How can a small helical protein satisfy a surface that is both greasy and positively charged? This site on a pyridoxamine 5'-phosphate oxidase N-terminal domain-containing protein mixes aromatic and aliphatic side chains, which favor burial, with arginines and lysines, which need water or polar partners.

Target sequence: MLAEEMTTPARIPDQLLDLFQEPALGHVSYLNGKGQIVTFPMWVDFDGEHVLTSSPVGSRKGKRLREGAQVSVSIVSPKNPWHWVSISGHVVDVKPDENLAFIDRMAQRYMGTAYQRRTPREIFTIAIDRVSPTQSWG

Starting 67-residue minibinder: DDEELKLASRAFEALFRKLYSQSKNEEMKRDLLDAYESFKKNAKTATQVAHMMVGLLEIADFYLDDD

Backbone model:
């Protein structure tokens, strides 16, 4: 790892931003109520500054993904396993998904349809603390 | 292609049946049936089906096993 990368504010390198559009699953890791690390495959978005994801109100992962919660997000291209990014971050905002607009946009990207389960959801905003970029080797 | 879609579809149906047999209440059963109907209506590629399976896992996470 270059010394410059260790001292620079964390951001996702431009050449890795396509991982959010491919689309690729975000494997989100967090601590459960027993203090164990758990990982769940989630749909992820990037708005130019933060990583965004969603879960139903009252879900187990939503109970843990509150402001300040540390998370890790691993994203690997399904077409090229050498094209990946690892993001360490923390939740900075949790807000309702008004009219389920966020999850519908994500469902259109990942599944090509509106999201079918119409229960209240939250959007989690994750600030990026560290990024482990890998330049393509293949 | 059609073979990858057939394989992914069989995996989706197997996961659906397993979760349906484990369902704890009528709300979970309803959610699973709605996801199955969406799969039948909309599945055209193996990639789409893989992401539809994530929807099944989200339903399971919501209803089964507390932290």
């Amino acid at each position: 790892m270059l010394a410059e990368e260790m001292t620079t504010p964390a951001r996702i390198p431009d050449q890795l931003l396509d991982l959010f559009q491919e689309p690729a699953l975000g494997h989100v890791s967090y601590l459960n109520g027993k203090g164990q690390i758990v990982t769940f495959p989630m749909w992820v978005d990037f708005d130019g500054e933060h990583v965004l994801t969603s879960s139903p109100v009252g879900s187990r992962k939503g109970k843990r993904l509150r402001e300040g919660a540390q998370v890790s997000v691993s994203i690997v291209s399904p077409k090229n396993p050498w094209h990946w990014v690892s993001i360490s971050g923390h939740v900075v905002d949790v807000k309702p998904d008004e009219n389920l607009a966020f999850i519908d946009r994500m469902a259109q990207r990942y599944m090509g349809t509106a999201y079918q389960r119409r229960t209240p959801r939250e959007i989690f905003t994750i600030a990026i603390d560290r990024v482990s970029p890998t330049q393509s080797w293949g | 292609d059609d073979e990858e879609l057939k394989l992914a579809s069989r995996a989706f149906e197997a996961l659906f049946r397993k979760l349906y047999s484990q369902s704890k209440n009528e709300e979970m059963k309803r959610d699973l049936l709605d996801a199955y109907e969406s799969f039948k209506k909309n599945a055209k590629t193996a990639t789409q089906v893989a992401h539809m399976m994530v929807g099944l896992l989200e339903i399971a996470d919501f209803y089964l096993d507390d932290d």

The binder meets the target mainly through its third helix, with help from the second. Every effect on binding described here, like every structure, comes from computation rather than experiment. All substitutions are in the binder, and each mutant is compared with the parent, the best design so far.

## Mutant 1: Asp61

Can you tell me if Asp61→Asn compromises binding?

Result: Yes, predicted binding is compromised. In helix 3, Asp61 forms salt bridges with target Arg60 and Lys61, and its backbone hydrogen-bonds to Arg60. The similarly sized but neutral asparagine keeps only the packing against target Phe40, suggesting that the charge matters in this parent.

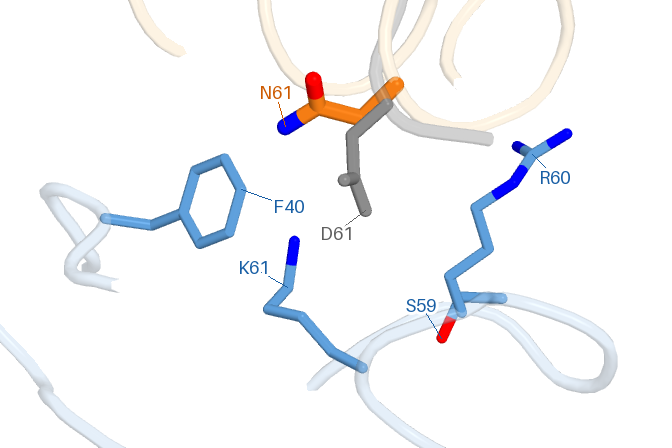
Asp61→Asn, with the old side chain gray, the new one orange, and target Phe40, Ser59, Arg60 and Lys61 blue. Each close-up shows one of several predicted models, with close polar atoms joined by dashes; the discussion ignores those that don't recur across predictions.

## Mutant 2: Asp34

How does Asp34→Asn look for binding?

Result: Unremarkable, with predicted binding about the same. Acid or amide, this helix 2 residue only grazes target Gln116, so its charge seems to contribute little. The parent stays.

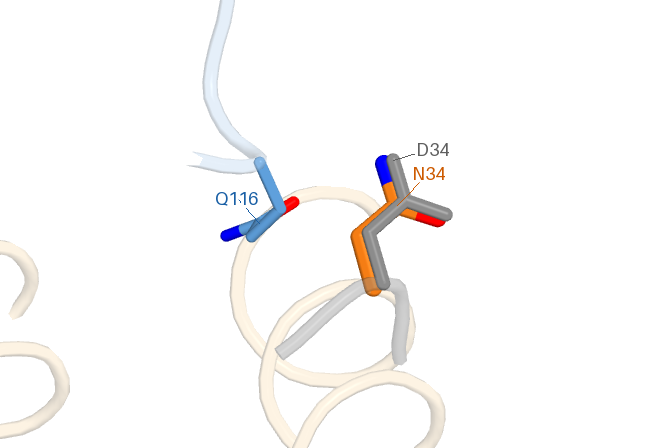
Asp34→Asn beside target Gln116.

## Mutant 3: His51 and Glu58

Is binding enhanced by His51→Leu together with Glu58→Phe?

Result: No, it is predicted to be greatly diminished. In the parent's helix 3, His51 rests against target Leu25, Trp43 and Tyr110, while Glu58 touches target Pro56, hydrogen-bonds to Tyr115 and pairs with Arg121. The mutant cannot be placed reliably on the target. Neither new side chain can form such polar bonds, a plausible cause, but their effects cannot be separated.

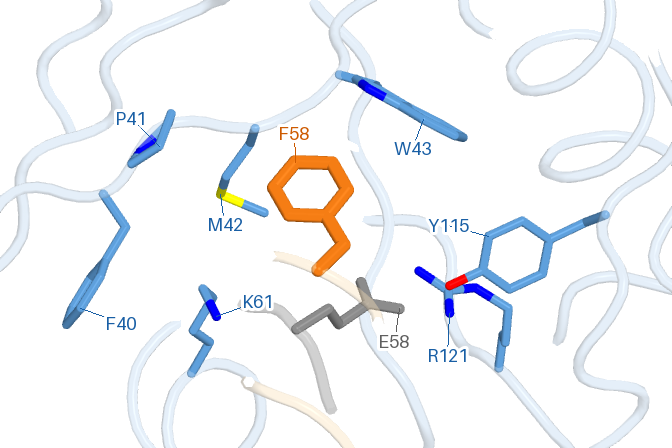
Glu58→Phe among target residues including Trp43, Lys61, Tyr115 and Arg121.

## Mutant 4: Gln48

What is the predicted binding consequence of Gln48→Trp?

Result: Decline. Gln48, in helix 3, lies against target Met111 and hydrogen-bonds to its backbone. Tryptophan contacts target Met111 and Gly112 but gives up that bond. New hydrogen bonds from binder His51 to target Trp43 and from the binder's Leu64 backbone to target Arg60 apparently fail to compensate.

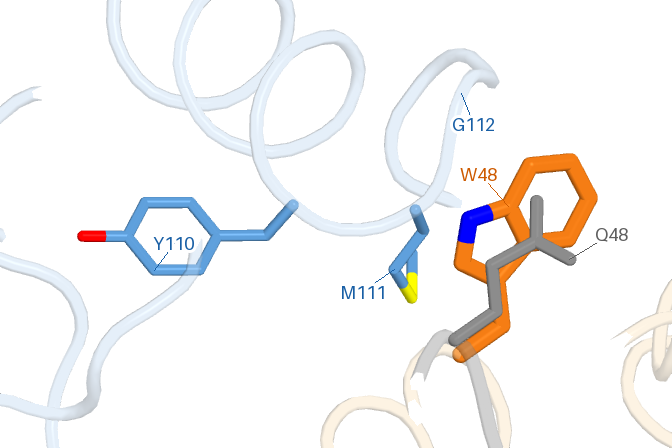
Gln48→Trp with target Tyr110, Met111 and Gly112.

## Mutant 5: Glu58

Does Glu58→Asp reduce the binder's affinity for the target?

Result: Yes, modelled affinity decreases. The contacts do not explain why: aspartate still engages target Pro56, Tyr115 and Arg121, and even adds a salt bridge to Lys61. Being one carbon shorter, it may reach these partners with poorer geometry.

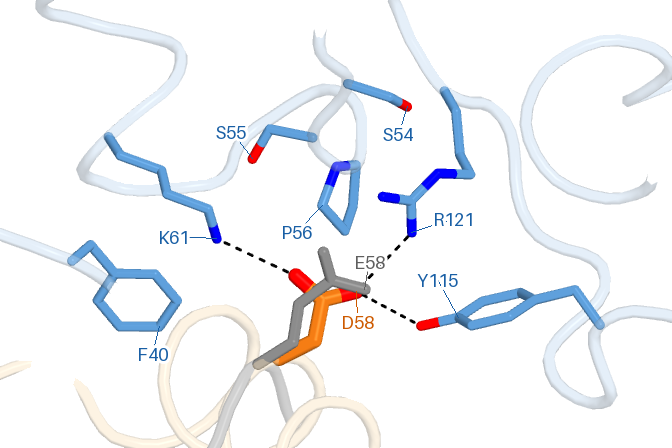
Glu58→Asp near target Pro56, Lys61, Tyr115 and Arg121.

## Mutant 6: Asp61 and Asp67

Statement: Asp61→Tyr with Asp67→Gln would impair recognition of the target. True?

Result: True, recognition is predicted to suffer. Tyr61 still lies against target Phe40 but loses the polar links to Arg60 and Lys61. In the binder's tail, where Asp67 has no lasting contact, the Gln67 backbone hydrogen-bonds to target Arg60. Binder Gln48 also loses its hydrogen bond to target Met111, and binder Phe62 its contact with target Gly58. The lost salt bridges echo mutant 1, though either substitution could contribute.

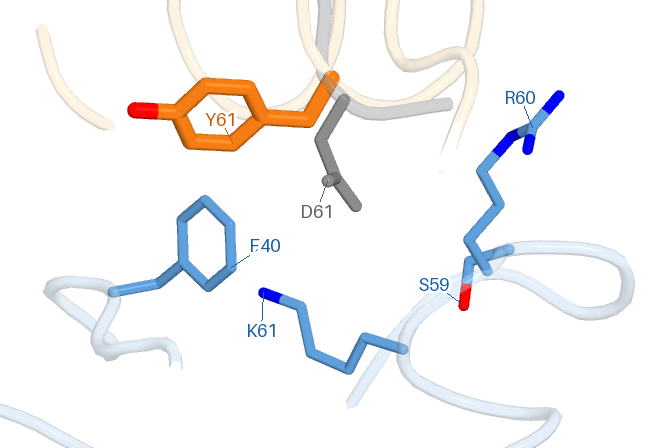
Asp61→Tyr with target Phe40, Ser59, Arg60 and Lys61.

## Mutant 7: Glu58

Can you tell me if Glu58→Arg compromises binding?

Result: Yes, predicted binding is severely compromised, and no trustworthy bound arrangement emerges. Glutamate pairs with target Arg121, whereas arginine would bring a longer, positive side chain toward that residue and target Lys61. Repulsion and crowding are likely explanations.

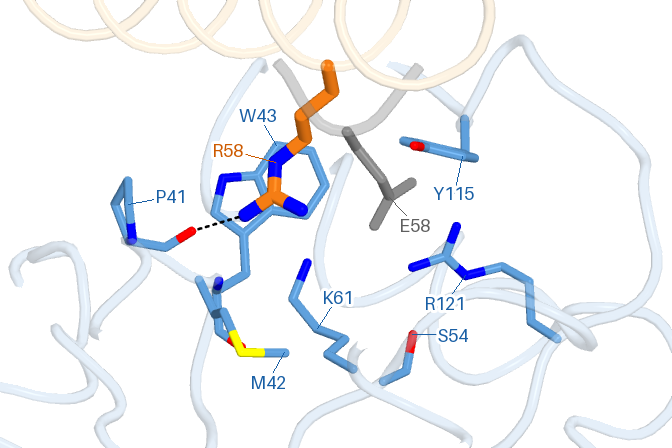
Glu58→Arg near target Trp43, Lys61, Tyr115 and Arg121.

## Mutant 8: Ser38

How does Ser38→His look for binding?

Result: Promising, as predicted binding improves. From helix 2, serine scarcely reaches target Gln116. Histidine settles against target Met111, Thr113 and Gln116 and hydrogen-bonds to Thr113, so a larger polar ring seems to suit this partly polar patch. Binder His51 gains a hydrogen bond to target Trp43, while binder Met52 loses touch with target Met111. This mutant becomes the parent.

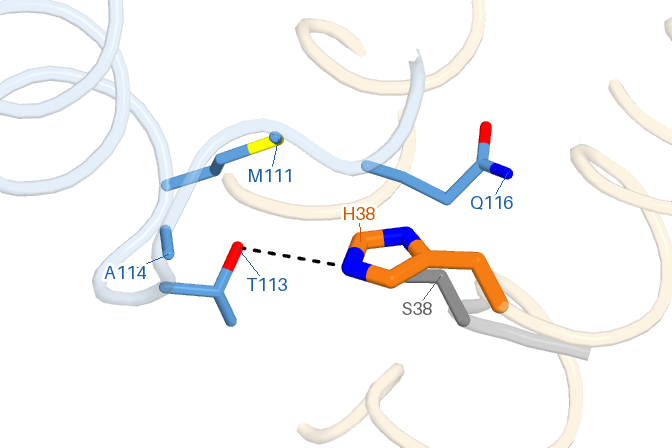
Ser38→His with target Met111, Thr113, Ala114 and Gln116.

## Mutant 9: Asp34 and Gly55

Is binding enhanced by Asp34→Asn together with Gly55→Pro?

Result: Yes, it is predicted to be enhanced. Position 34 still only brushes target Gln116. In helix 3, Gly55 hardly meets target Tyr115, whereas proline nestles against Trp43, Met111 and Tyr115. Binder Met52 regains target Met111, binder Leu57 reaches target Pro41, and binder Val54 shifts from target Leu25 to Trp43, which binder His51 releases.

Proline often disrupts helices, but here its ring may fill a hydrophobic gap. It is the likelier contributor, since Asp34→Asn alone is neutral in the earlier parent, although proline is never tested alone. Both substitutions carry forward into the new parent.

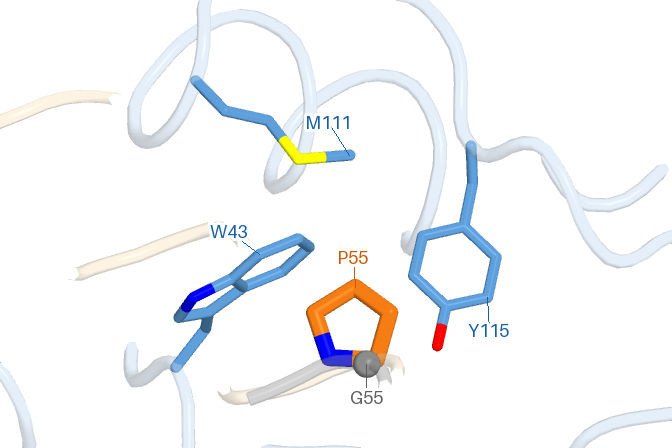
Gly55→Pro with target Trp43, Met111 and Tyr115.

## Mutant 10: Asp61

What is the predicted binding consequence of Asp61→Asn in this parent?

Result: None. Asparagine touches target Phe40 and Lys61 but drops the salt bridges and hydrogen bonds to Arg60 and Lys61. Binder Asp65 picks up target Arg60, while binder Leu57, Phe62 and Leu64 lose contacts. The same substitution is costly in mutant 1, so the added packing elsewhere may make this charge dispensable. The parent is retained.

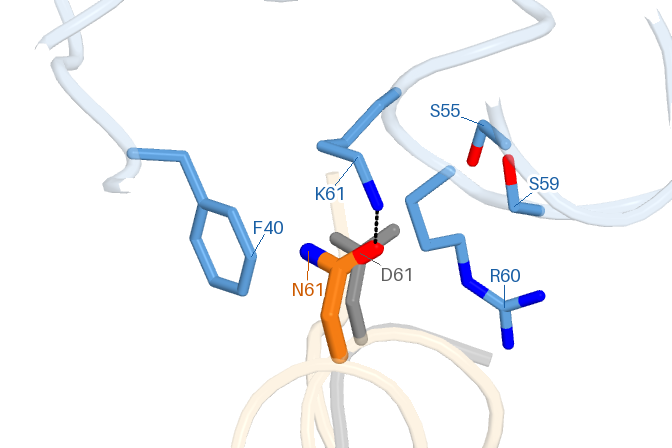
Asp61→Asn near target Phe40, Ser55, Arg60 and Lys61.

## Mutant 11: Ala11 and Asp61

Does Ala11→Gly with Asp61→Asn reduce affinity for the target?

Result: No, computed affinity seems steady. Position 11, in helix 1, has no stable target contact in either form, and Asn61 behaves as in mutant 10. Binder Phe62 lets go of target Arg117, and binder Asp66 loses its salt bridge to target Arg60, without evident cost. Neither substitution is kept.

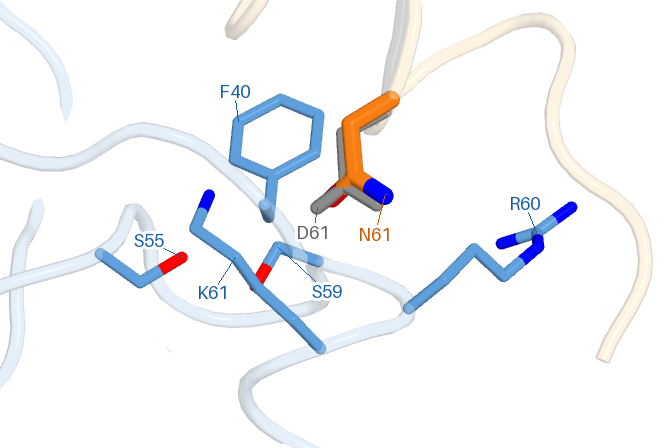
Asp61→Asn in the double mutant, near target Phe40, Arg60 and Lys61.

## Mutant 12: Asp66

Statement: Asp66→Ile would impair recognition of the target. True?

Result: Not true; predicted recognition stays steady. This tail residue trades a salt bridge with target Arg60 for a glancing contact with Phe40. Binder Asp61 also loses its bridge to target Arg60, and binder Phe62 its packing against target Arg117. Ion pairs at an interface's edge often add little because water competes for them, which may apply here. The parent stays.

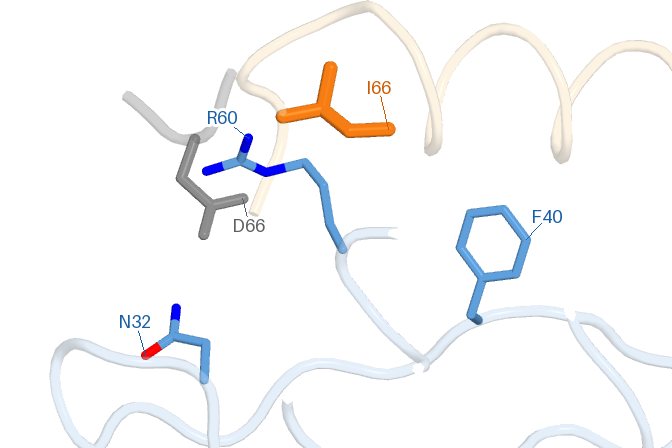
Asp66→Ile with target Asn32, Phe40 and Arg60.

## Mutant 13: Leu5

Can you tell me if Leu5→Phe compromises binding?

Result: No, modelled binding is intact. Neither side chain engages the target consistently from helix 1. A hydrogen bond appears between binder Asp67 and the backbone of target Gly33, without apparent benefit, and leucine is retained.

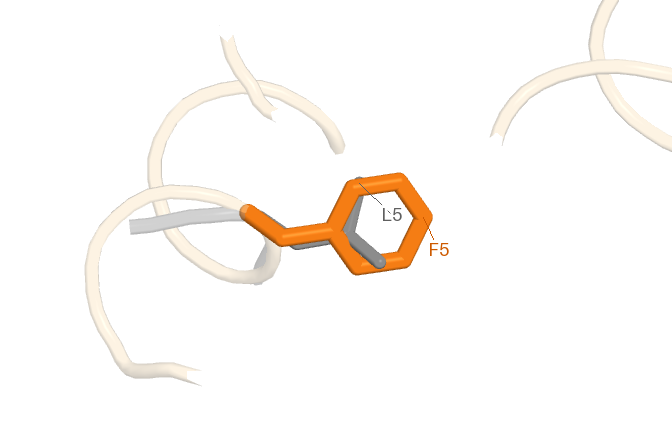
Leu5→Phe, with no target residue near enough to be drawn.

## Mutant 14: Met53

How does Met53→Lys look for binding?

Result: Unremarkable, with predicted binding essentially unchanged. Although it belongs to helix 3, Met53 makes no lasting target contact, and lysine merely skims target Leu25. The new charge probably stays clear of the interface. The parent stands.

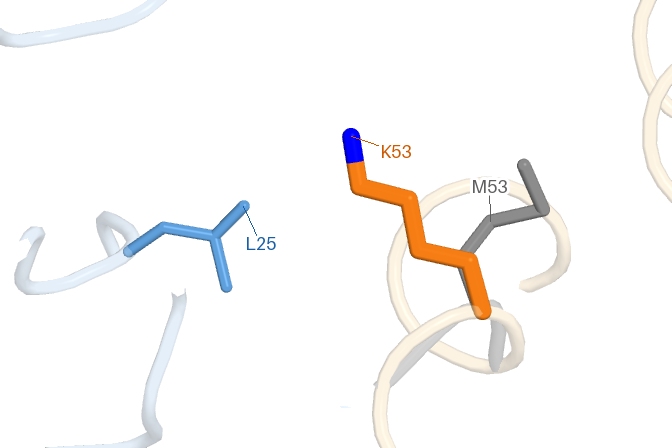
Met53→Lys beside target Leu25.

## Mutant 15: Asp66

Is binding enhanced by Asp66→Ser?

Result: No, it is predicted to be essentially unaltered. Serine replaces the salt bridge to target Arg60 with a faint contact. Binder Glu58 loses its bridge to target Lys61, and binder Phe62 leaves target Arg117. As with isoleucine, the acid at position 66 appears optional, and the parent stays.

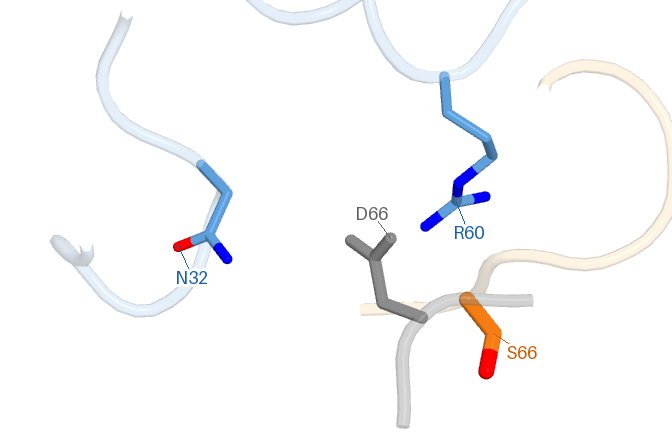
Asp66→Ser with target Asn32 and Arg60.

## Mutant 16: Glu58 and Phe62

What is the predicted binding consequence of Glu58→Asp with Phe62→Tyr?

Result: None. Asp58 holds target Pro56, Tyr115 and Arg121 but not Lys61. A helical turn away, Tyr62 keeps target Arg117 and exchanges Pro56, Gly58 and Ser59 for Val57. Binder His51 gains contacts with target Pro23, Trp43 and the Tyr110 backbone, while binder Leu57 and Asp61 leave target Phe40 and binder Asp66 loses its salt bridge. The contrast with mutant 5 could reflect the tyrosine or the different parent. Neither substitution is kept.

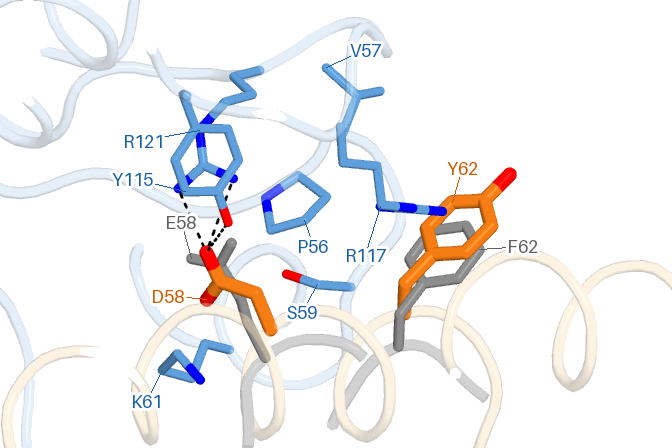
Glu58→Asp and Phe62→Tyr near target Pro56, Val57, Tyr115, Arg117 and Arg121.

## Mutant 17: His38 and His51

Does His38→Leu with His51→Ile reduce affinity for the target?

Result: Yes, predicted affinity falls sharply. Leu38 still meets target Met111 and Gln116 but loses both packing and hydrogen bonding with Thr113. Ile51 keeps target Tyr110 and moves from Leu25 to Trp43, to which its backbone hydrogen-bonds. Binder Asn42 and Gln48 detach from target Thr113 and Met111, respectively. New packing by binder Thr47 and Val54 seems unable to replace this polar network, though neither substitution can be blamed alone.

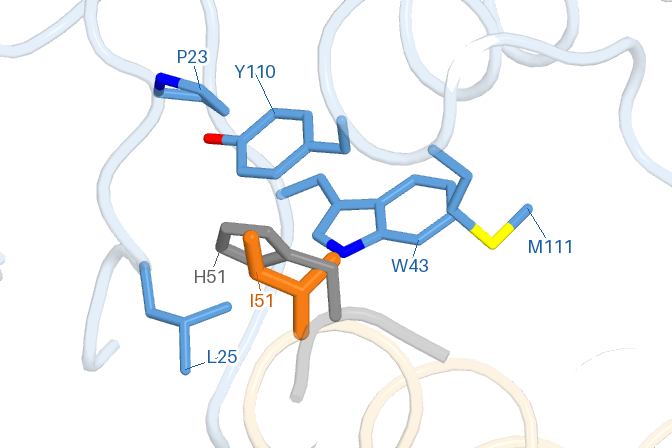
His51→Ile with target Pro23, Leu25, Trp43, Tyr110 and Met111.

## Which design comes out best?

Mutant 9 does. It carries Asp34→Asn, Ser38→His and Gly55→Pro, and is predicted to bind far better than the starting design, with a confidently modelled interface.

Final sequence: DDEELKLASRAFEALFRKLYSQSKNEEMKRDLLNAYEHFKKNAKTATQVAHMMVPLLEIADFYLDDD

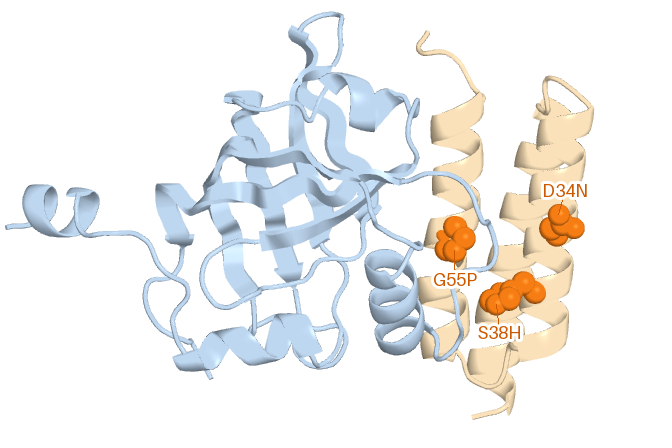
The final complex, with the target pale blue, the binder pale orange and the side chains that differ from the start as orange spheres.

## What does this target want from a binder?

The predictions favor close hydrophobic packing bordered by polar bonds. Binder Pro55, with Met52 and Val54, covers the patch formed by target Trp43, Met111 and Tyr115, while binder Leu57 and Phe62 extend the packing along helix 3. At the border, the favored binder residues are His38, which hydrogen-bonds to target Thr113, and Gln48, which bonds to the target's Met111 backbone.

They also favor an acid at binder position 58, facing target Tyr115 and Arg121, with glutamate the safer choice. Binder Asp61 matters in the starting design but can give way to asparagine in the improved one, and binder positions 5, 11, 34, 53 and 66 tolerate the substitutions tried.

The changes predicted to be worth avoiding are arginine at 58, tryptophan at 48, and paired hydrophobic replacements at 51 and 58 or at 38 and 51. In these models, added bulk pays where a small residue leaves room, and tends to cost where it displaces a polar bond within the main interface.